The starting design is a nanobody aimed at a ProQ/FinO family protein from Escherichia coli.

Target sequence: HEQAPIPVGVDVYDFFFFPGERRHTGPSPVRWVGRFVKGTFPRQPHWTHEFTHNCVEKVKSLFPHLRAESGGFLPLKIGITNDFAAFLTEHPETELTLDEWSCAISCITTRQVYLLRTAVAGIPRYGLDGLPAGQVSECDAQNARRWLAVREKQKLKMKTMQEQTASTEKIER

Starting nanobody: QVQLVESGGGLVQVGGSLRLSCVVSGSNFIVSKRGWYRQAPGKRREMVADIDSNGRTEYAGSVKGRFTISRDNAKKTSYLQMNNVKPEDTGVYYCRLSFLRDYWGQGTQVTVSS

Co-folded model of the target and the binder:
């Protein structure tokens, strides 16, 4: 009861939004996509926006070597959360829990700049020590591109609604 | 590429003080354990002091109360303040950074003269 689900393939878990994604009424940005994502939940109840922000800032401050000079995080190694868990057993004094790490990584890997960095297959991934460790697969790159397309559609939809609101206000004058 | 560079070693009289510094170049491993080790001629390298990322310290019994380890993450530096030095403190001092693996400096000589 006290074990949080360990994200399986954090990048894969966060990018399993496929064509035909279904809408849910929940506030979570991650949707259930049928039976393809078995036994996983998009977030923990305590991962509020404020909690998530704090977790991301903690990881940024503790792991600056995982960030690009231009800002944002480098593409991360598949399994980096398992490496962090092992790191915690050797460094129990670390003031960052596996739950906080997982929350932060879940948010970081869905950000626009991260998706752009992972949208091309063959791009290097980086391990916990900042050294190259694997590459972005074609599958992961396709998922990143799909996620970017979904965000682009959402931006256009919001812009259209704003334009319709502004036009309505002028007519009612 | 991570490199550790010690400085501050040299000759010091018994009862005197000396401050060693260890600067890290390359990756900025904030979540790391920093330490100082020493090796006297004919002896094994031994731990002198450790400090974790939270500032918690540990000392060898032979230096406790006389030596103080500290760190400045902004400067990527750890320090060993050596007070009331004794002849047995003579040796080569190595700084250590532990993050997934150990990184070691080249060593700096400390010689305590009577």

Residues are numbered straight along each chain, with no antibody scheme. All structures and binding outcomes here are computed, and none is measured.

The nanobody's CDR1 lays Phe29, Ile30 and Val31 across the target's Leu62 to His65 stretch. In CDR2, Asp52 and Asn54 meet target Glu93. In CDR3, Phe99 and Leu100 rest on target Leu128 and Asp129, and Arg101 forms a salt bridge with that aspartate. Each variant is compared with the parent, the best design so far.

Q: The binder's Val31 touches target Leu62, Phe63, Phe87 and Thr94, and its Leu100 touches target Leu128 and Asp129. Would V31L/L100R be predicted to lose grip?

A: Yes, badly, and no reliable pose emerges. Leucine may crowd the hydrophobic patch, or arginine may suit its partly greasy site poorly.

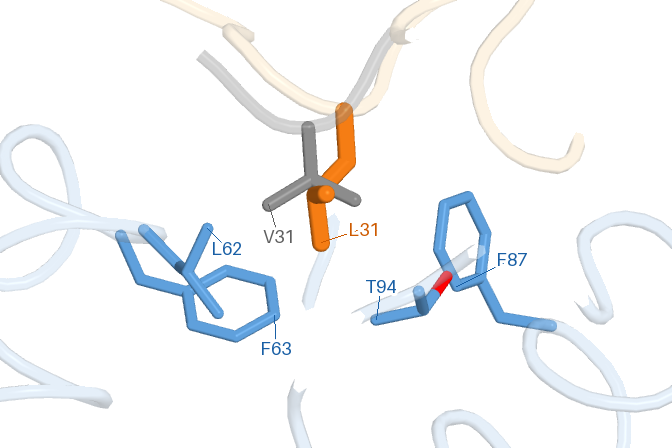
V31L beside target Leu62, Phe63, Phe87 and Thr94, with the old side chain gray, the new one orange and target residues blue. Here and below, any dashes link polar atoms that lie close in one sampled model; the text counts only contacts that most of the models share.

Q: The binder's Ser53 only grazes target Glu93. Would S53Y make predicted binding worse or better?

A: Better, and this becomes the parent. Tyr53 lies against target Glu93 and Thr94 and hydrogen-bonds to the Glu95 backbone. The large ring probably reaches surface that serine leaves uncovered.

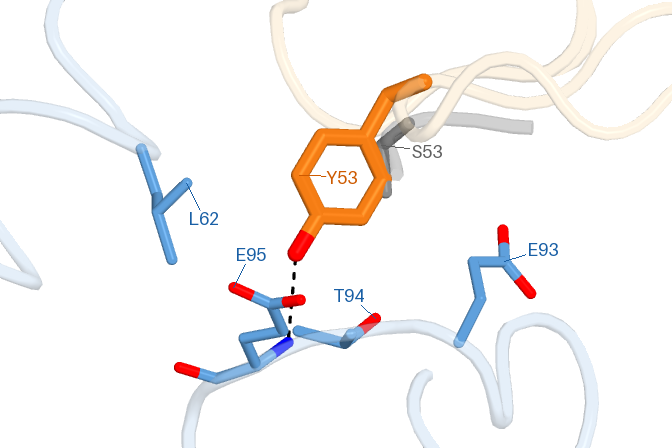
S53Y beside target Leu62, Glu93, Thr94 and Glu95.

Q: The binder's Ile30 rests on target Leu62 and Pro64, and its Tyr53 on the Glu93 to Glu95 loop. With I30M/Y53G, is modelled binding tightened or loosened?

A: Greatly loosened, with no trustworthy pose. Glycine removes the ring that just helped, a likely cause, though methionine may contribute.

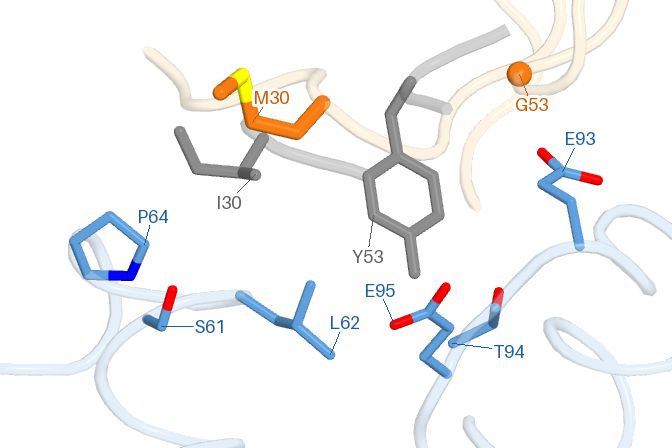
Y53G and I30M near target Leu62, Pro64 and Glu93 to Glu95.

Q: The binder's Val31 contacts target Leu62, Phe87 and Thr94, while its Lys33 and Tyr103 brush target His91 and Asp129 respectively. Is V31I/K33I/Y103M expected to lose grip?

A: Yes, severely, and the binder cannot be placed with confidence. Extra bulk at 31 is again a suspect, but three swaps share the blame.

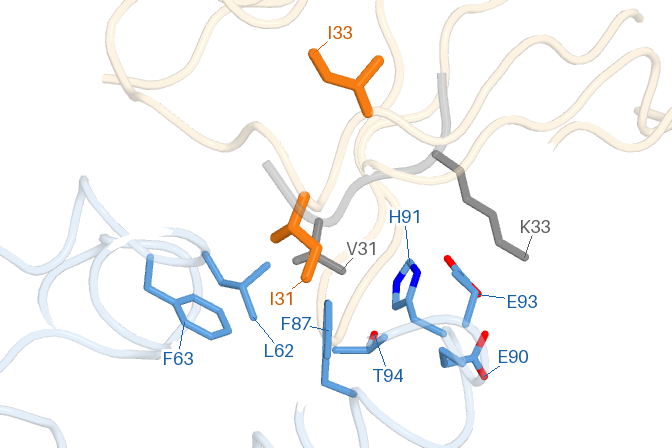
V31I and K33I near target Leu62, Phe87, His91 and Thr94.

Q: The binder's Val31 sits in that same patch, its Asp52 lies against target Glu93, and its Arg56 has no steady contact. Would V31A/D52T/R56K bind worse or better in prediction?

A: Better, and all three swaps carry forward. Ala31 touches target Leu62, Phe63 and Phe87, Thr52 stays on Glu93, and Lys56 remains free. The binder's Tyr53 gains target Leu62, and its Asn54 hydrogen-bonds to target Glu95. Removing repulsion between two acids plausibly helps, as may the smaller residue at 31.

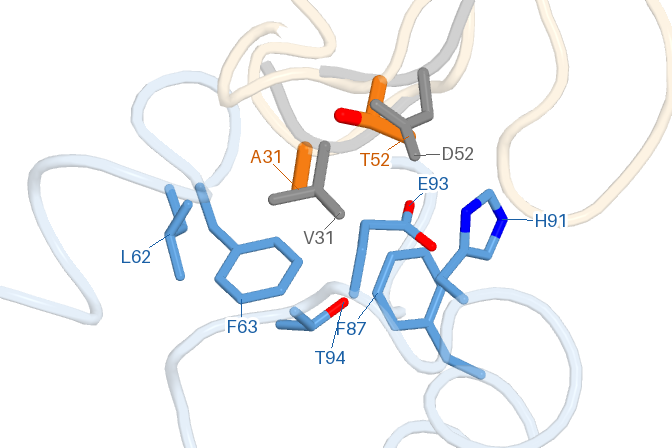
V31A and D52T near target Leu62, Phe63, Phe87 and Glu93.

Q: The binder's Phe29 touches target His65 and Asp129, and its Ile30 touches target Leu62 and Pro64. Does F29L/I30Y tighten or loosen predicted binding?

A: It tightens it, giving a new parent. Leu29 keeps the same partners, Tyr30 adds target Ser61, and the binder's Asn28 gains a backbone hydrogen bond to target His65, although a few contacts elsewhere lapse. An aromatic face may cover the target's leucine and proline better.

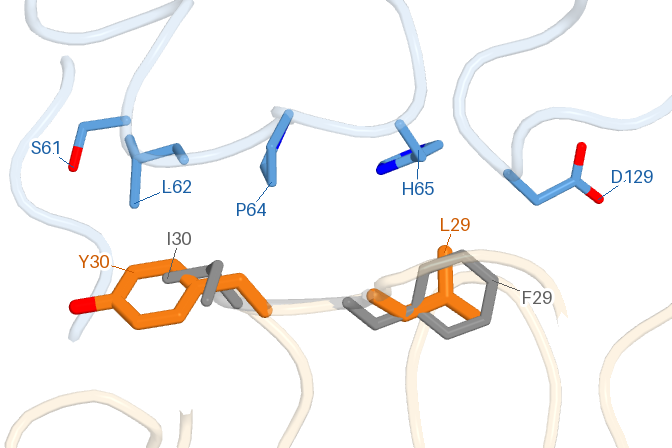
I30Y and F29L near target Ser61, Leu62, Pro64, His65 and Asp129.

Q: The binder's Lys33 barely reaches target His91. Would K33Q lose grip in the model?

A: Yes, its grip loosens. Gln33 makes the same faint contact, so contacts do not explain this. Lysine's charge may complement the acidic target surface nearby.

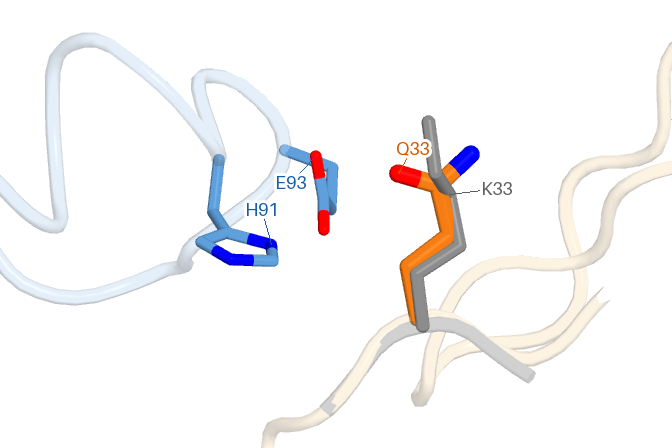
K33Q beside target His91 and Glu93.

Q: The binder's Leu29 meets target His65 and Asp129, its Tyr30 covers target Ser61, Leu62 and Pro64, and its Thr52 meets target Glu93. Is L29F/Y30R/T52K predicted to be worse or better?

A: Far worse. Phe29 and Lys52 keep those partners, but Arg30 holds only Pro64, and the binder's Tyr53 loses the target's Glu93 to Glu95 loop. Lysine forms no salt bridge, and its length may displace the neighboring tyrosine.

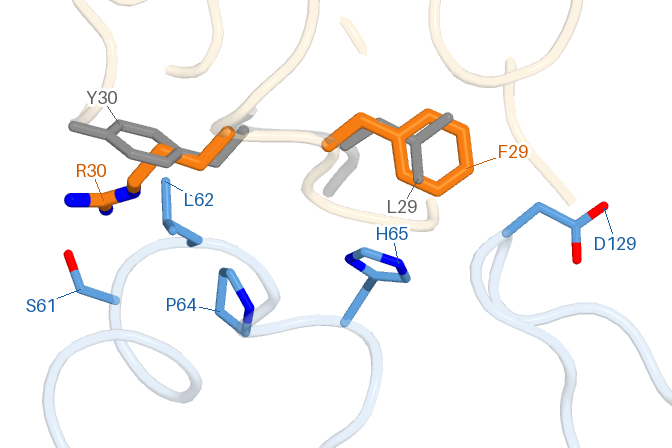
Y30R and L29F near target Ser61, Leu62, Pro64, His65 and Asp129.

Q: The binder's Ser27 skims target His65, Asp129 and Gly130, and its Asp102 has no lasting contact. With S27L/D102S, is computed binding tightened or loosened?

A: Tightened, so both swaps join the parent. Leu27 settles on target His65 and Gly130, and the binder's Phe99 regains His65. Ser102 stays free. Added hydrophobic contact could be responsible, as could one less negative charge facing an acidic site.

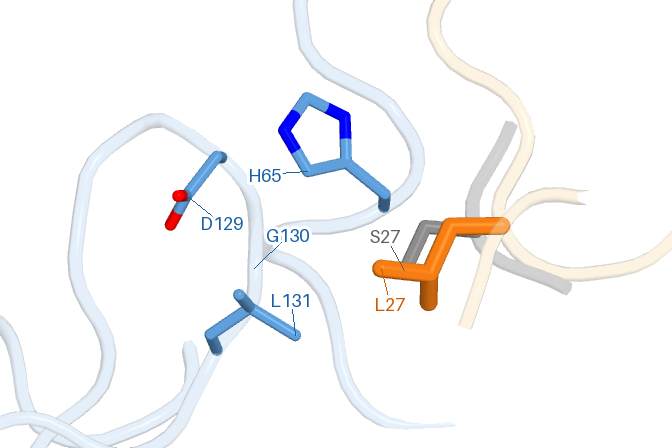
S27L beside target His65, Asp129, Gly130 and Leu131.

Q: The binder's Tyr30 lies on target Leu62 and Pro64, and its Leu100 on target Phe87, Leu128 and Asp129. Would Y30I/L100F be expected to lose grip?

A: Yes, its grip weakens. Ile30 keeps only Pro64, and Phe100 trades Phe87 and Leu128 for target Asp83. The binder's Arg101 forms a salt bridge to target Asp129, but Asn28 loses its backbone hydrogen bond. Lost hydrophobic packing probably outweighs the ion pair.

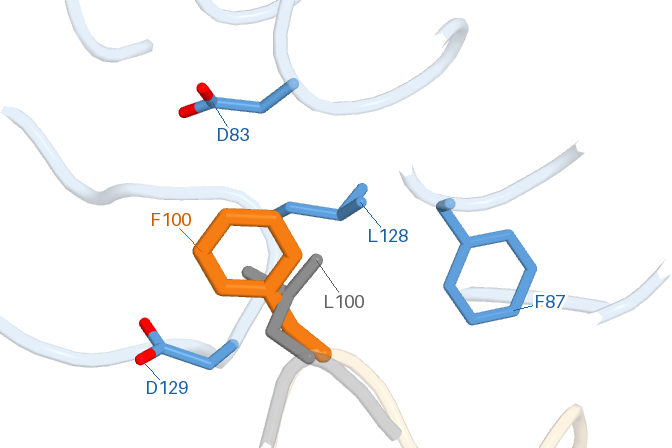
L100F beside target Asp83, Phe87, Leu128 and Asp129.

Q: The binder's Leu29 touches target His65. Its Phe99 contacts target Phe63, His65, Phe87, Leu128 and Asp129, with a backbone hydrogen bond to His91. Would L29V/F99Y make modelled binding worse or better?

A: Much worse, leaving no dependable pose. Such an enclosed ring may have no room for a hydroxyl, and valine may fall short of His65.

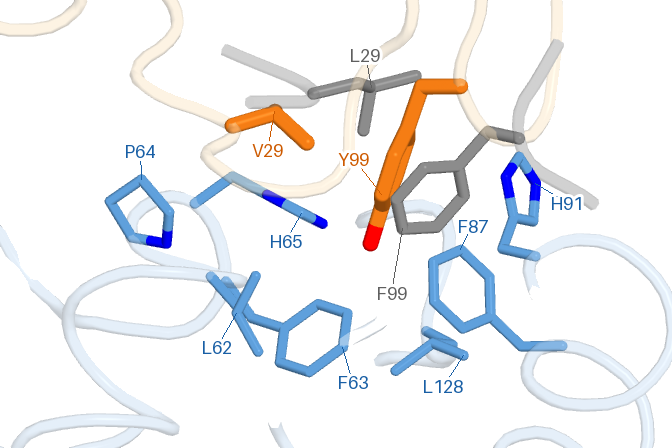
F99Y and L29V near target Phe63, His65, Phe87, His91 and Leu128.

Q: The binder's Tyr30 and Ala31 share target Leu62, Tyr30 also touches Pro64, and the binder's Ser98 grazes target His91. Does Y30R/A31V/S98A tighten or loosen predicted binding?

A: It loosens it. Val31 adds target Phe87 and Thr94, and Ala98 still grazes His91, but Arg30 again lets go of Leu62. That loss may matter more than valine's gains.

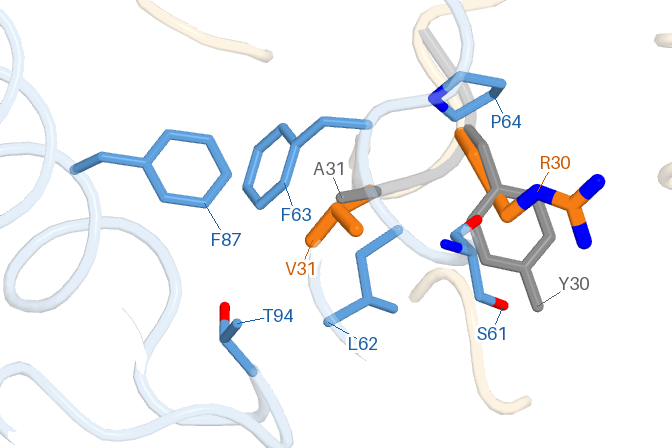
A31V and Y30R near target Leu62, Pro64, Phe87 and Thr94.

Q: The binder's Leu27 rests on target His65 and Gly130, its Tyr30 rests on target Leu62 and Pro64, and its Asn54 hydrogen-bonds to target Glu93 and Glu95. Is L27I/Y30N/N54F predicted to lose grip?

A: Yes, heavily, with no convincing pose. Phenylalanine cannot supply asparagine's side-chain hydrogen bonds, and position 30 loses its ring, so several causes are plausible.

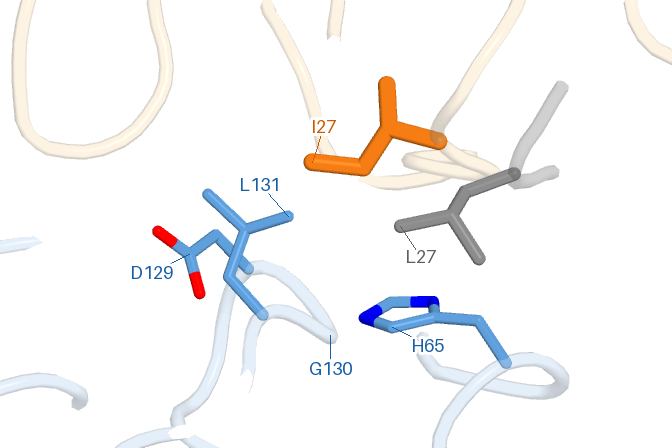
L27I beside target His65, Asp129, Gly130 and Leu131.

Q: The binder's Tyr30 covers target Leu62 and Pro64, and its Ala31 touches Leu62. Would Y30I/A31Y be worse or better in the model?

A: Far worse, and the placement becomes uncertain. Earlier designs dock with Ile30, which suggests that tyrosine is too large for position 31.

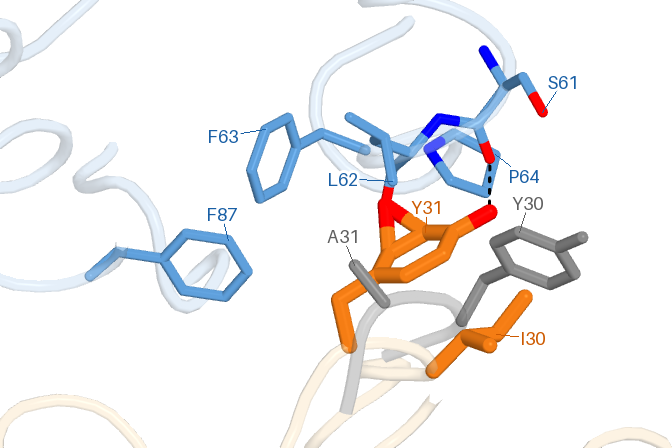
A31Y and Y30I near target Leu62, Phe63, Pro64 and Phe87.

Q: The binder's Leu27 contacts target His65 and Gly130, its Asn28 touches target Pro64 and makes a backbone hydrogen bond to His65, and its Ser32 has no stable contact. With L27H/N28V/S32L, is expected binding tightened or loosened?

A: Sharply loosened, with no credible pose. The swaps may reshape CDR1, but their effects cannot be separated.

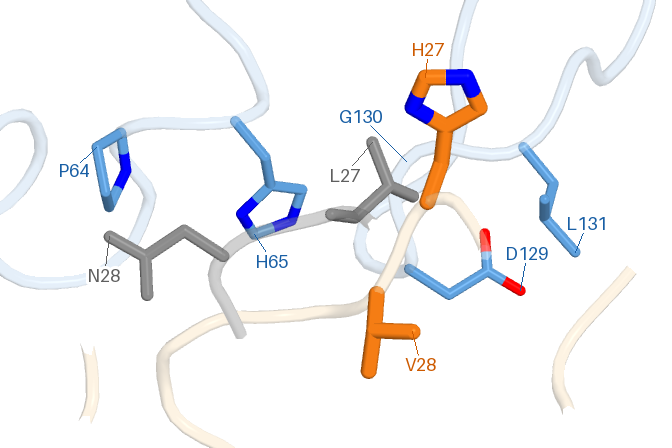
L27H and N28V near target Pro64, His65, Asp129 and Gly130.

Q: The binder's Thr52 lies against target Glu93. Would T52I lose grip in prediction?

A: Yes, its grip slackens. Ile52 still touches Glu93, and the binder's Ala31 gains target Phe63 and a backbone hydrogen bond with Leu62, but Tyr53 loses Glu93. A small, neutral polar residue seems to suit this spot better.

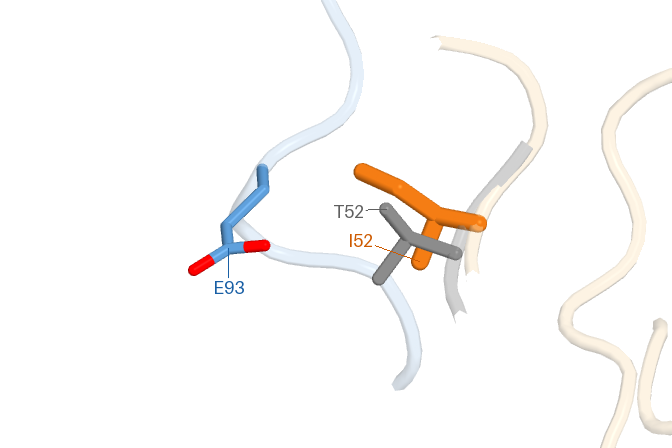
T52I beside target Glu93.

The best design overall carries S27L/F29L/I30Y/V31A/D52T/S53Y/R56K/D102S. Its predicted binding is far better than the start's, and its modelled interface is confident.

Final nanobody: QVQLVESGGGLVQVGGSLRLSCVVSGLNLYASKRGWYRQAPGKRREMVADITYNGKTEYAGSVKGRFTISRDNAKKTSYLQMNNVKPEDTGVYYCRLSFLRSYWGQGTQVTVSS

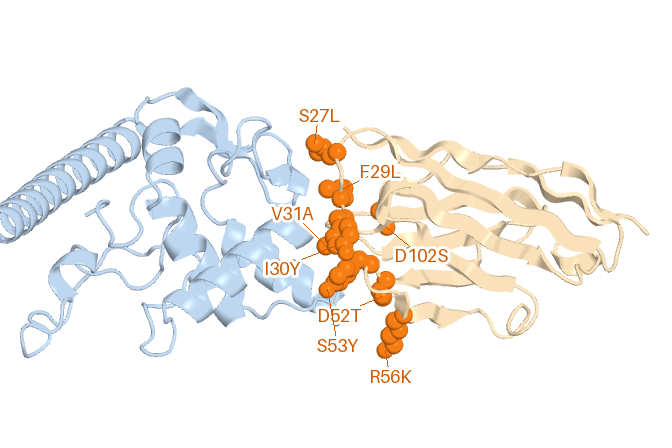
The final complex, with the target pale blue, the binder pale orange and side chains that differ from the start as orange spheres.

Against the target's Leu62 to His65 stretch, the predictions favor a binder with leucines at 27 and 29, Asn28 keeping its backbone hydrogen bond, tyrosine at 30 and a small residue at 31. The hydrophobic surface around target Phe87 and Leu128 favors the binder's Phe99 and Leu100. The acidic Glu93 to Glu95 loop favors a small neutral residue at binder position 52, tyrosine at 53 and hydrogen-bonding Asn54.

Single swaps support Tyr53, Thr52 over isoleucine, and Lys33 over glutamine. The other preferences rest on combined swaps and are less certain. With that caveat, the predictions disfavor anything larger than valine at 31, arginine or asparagine at 30, charge or bulk at 52, and the replacements tried at 99 and 100.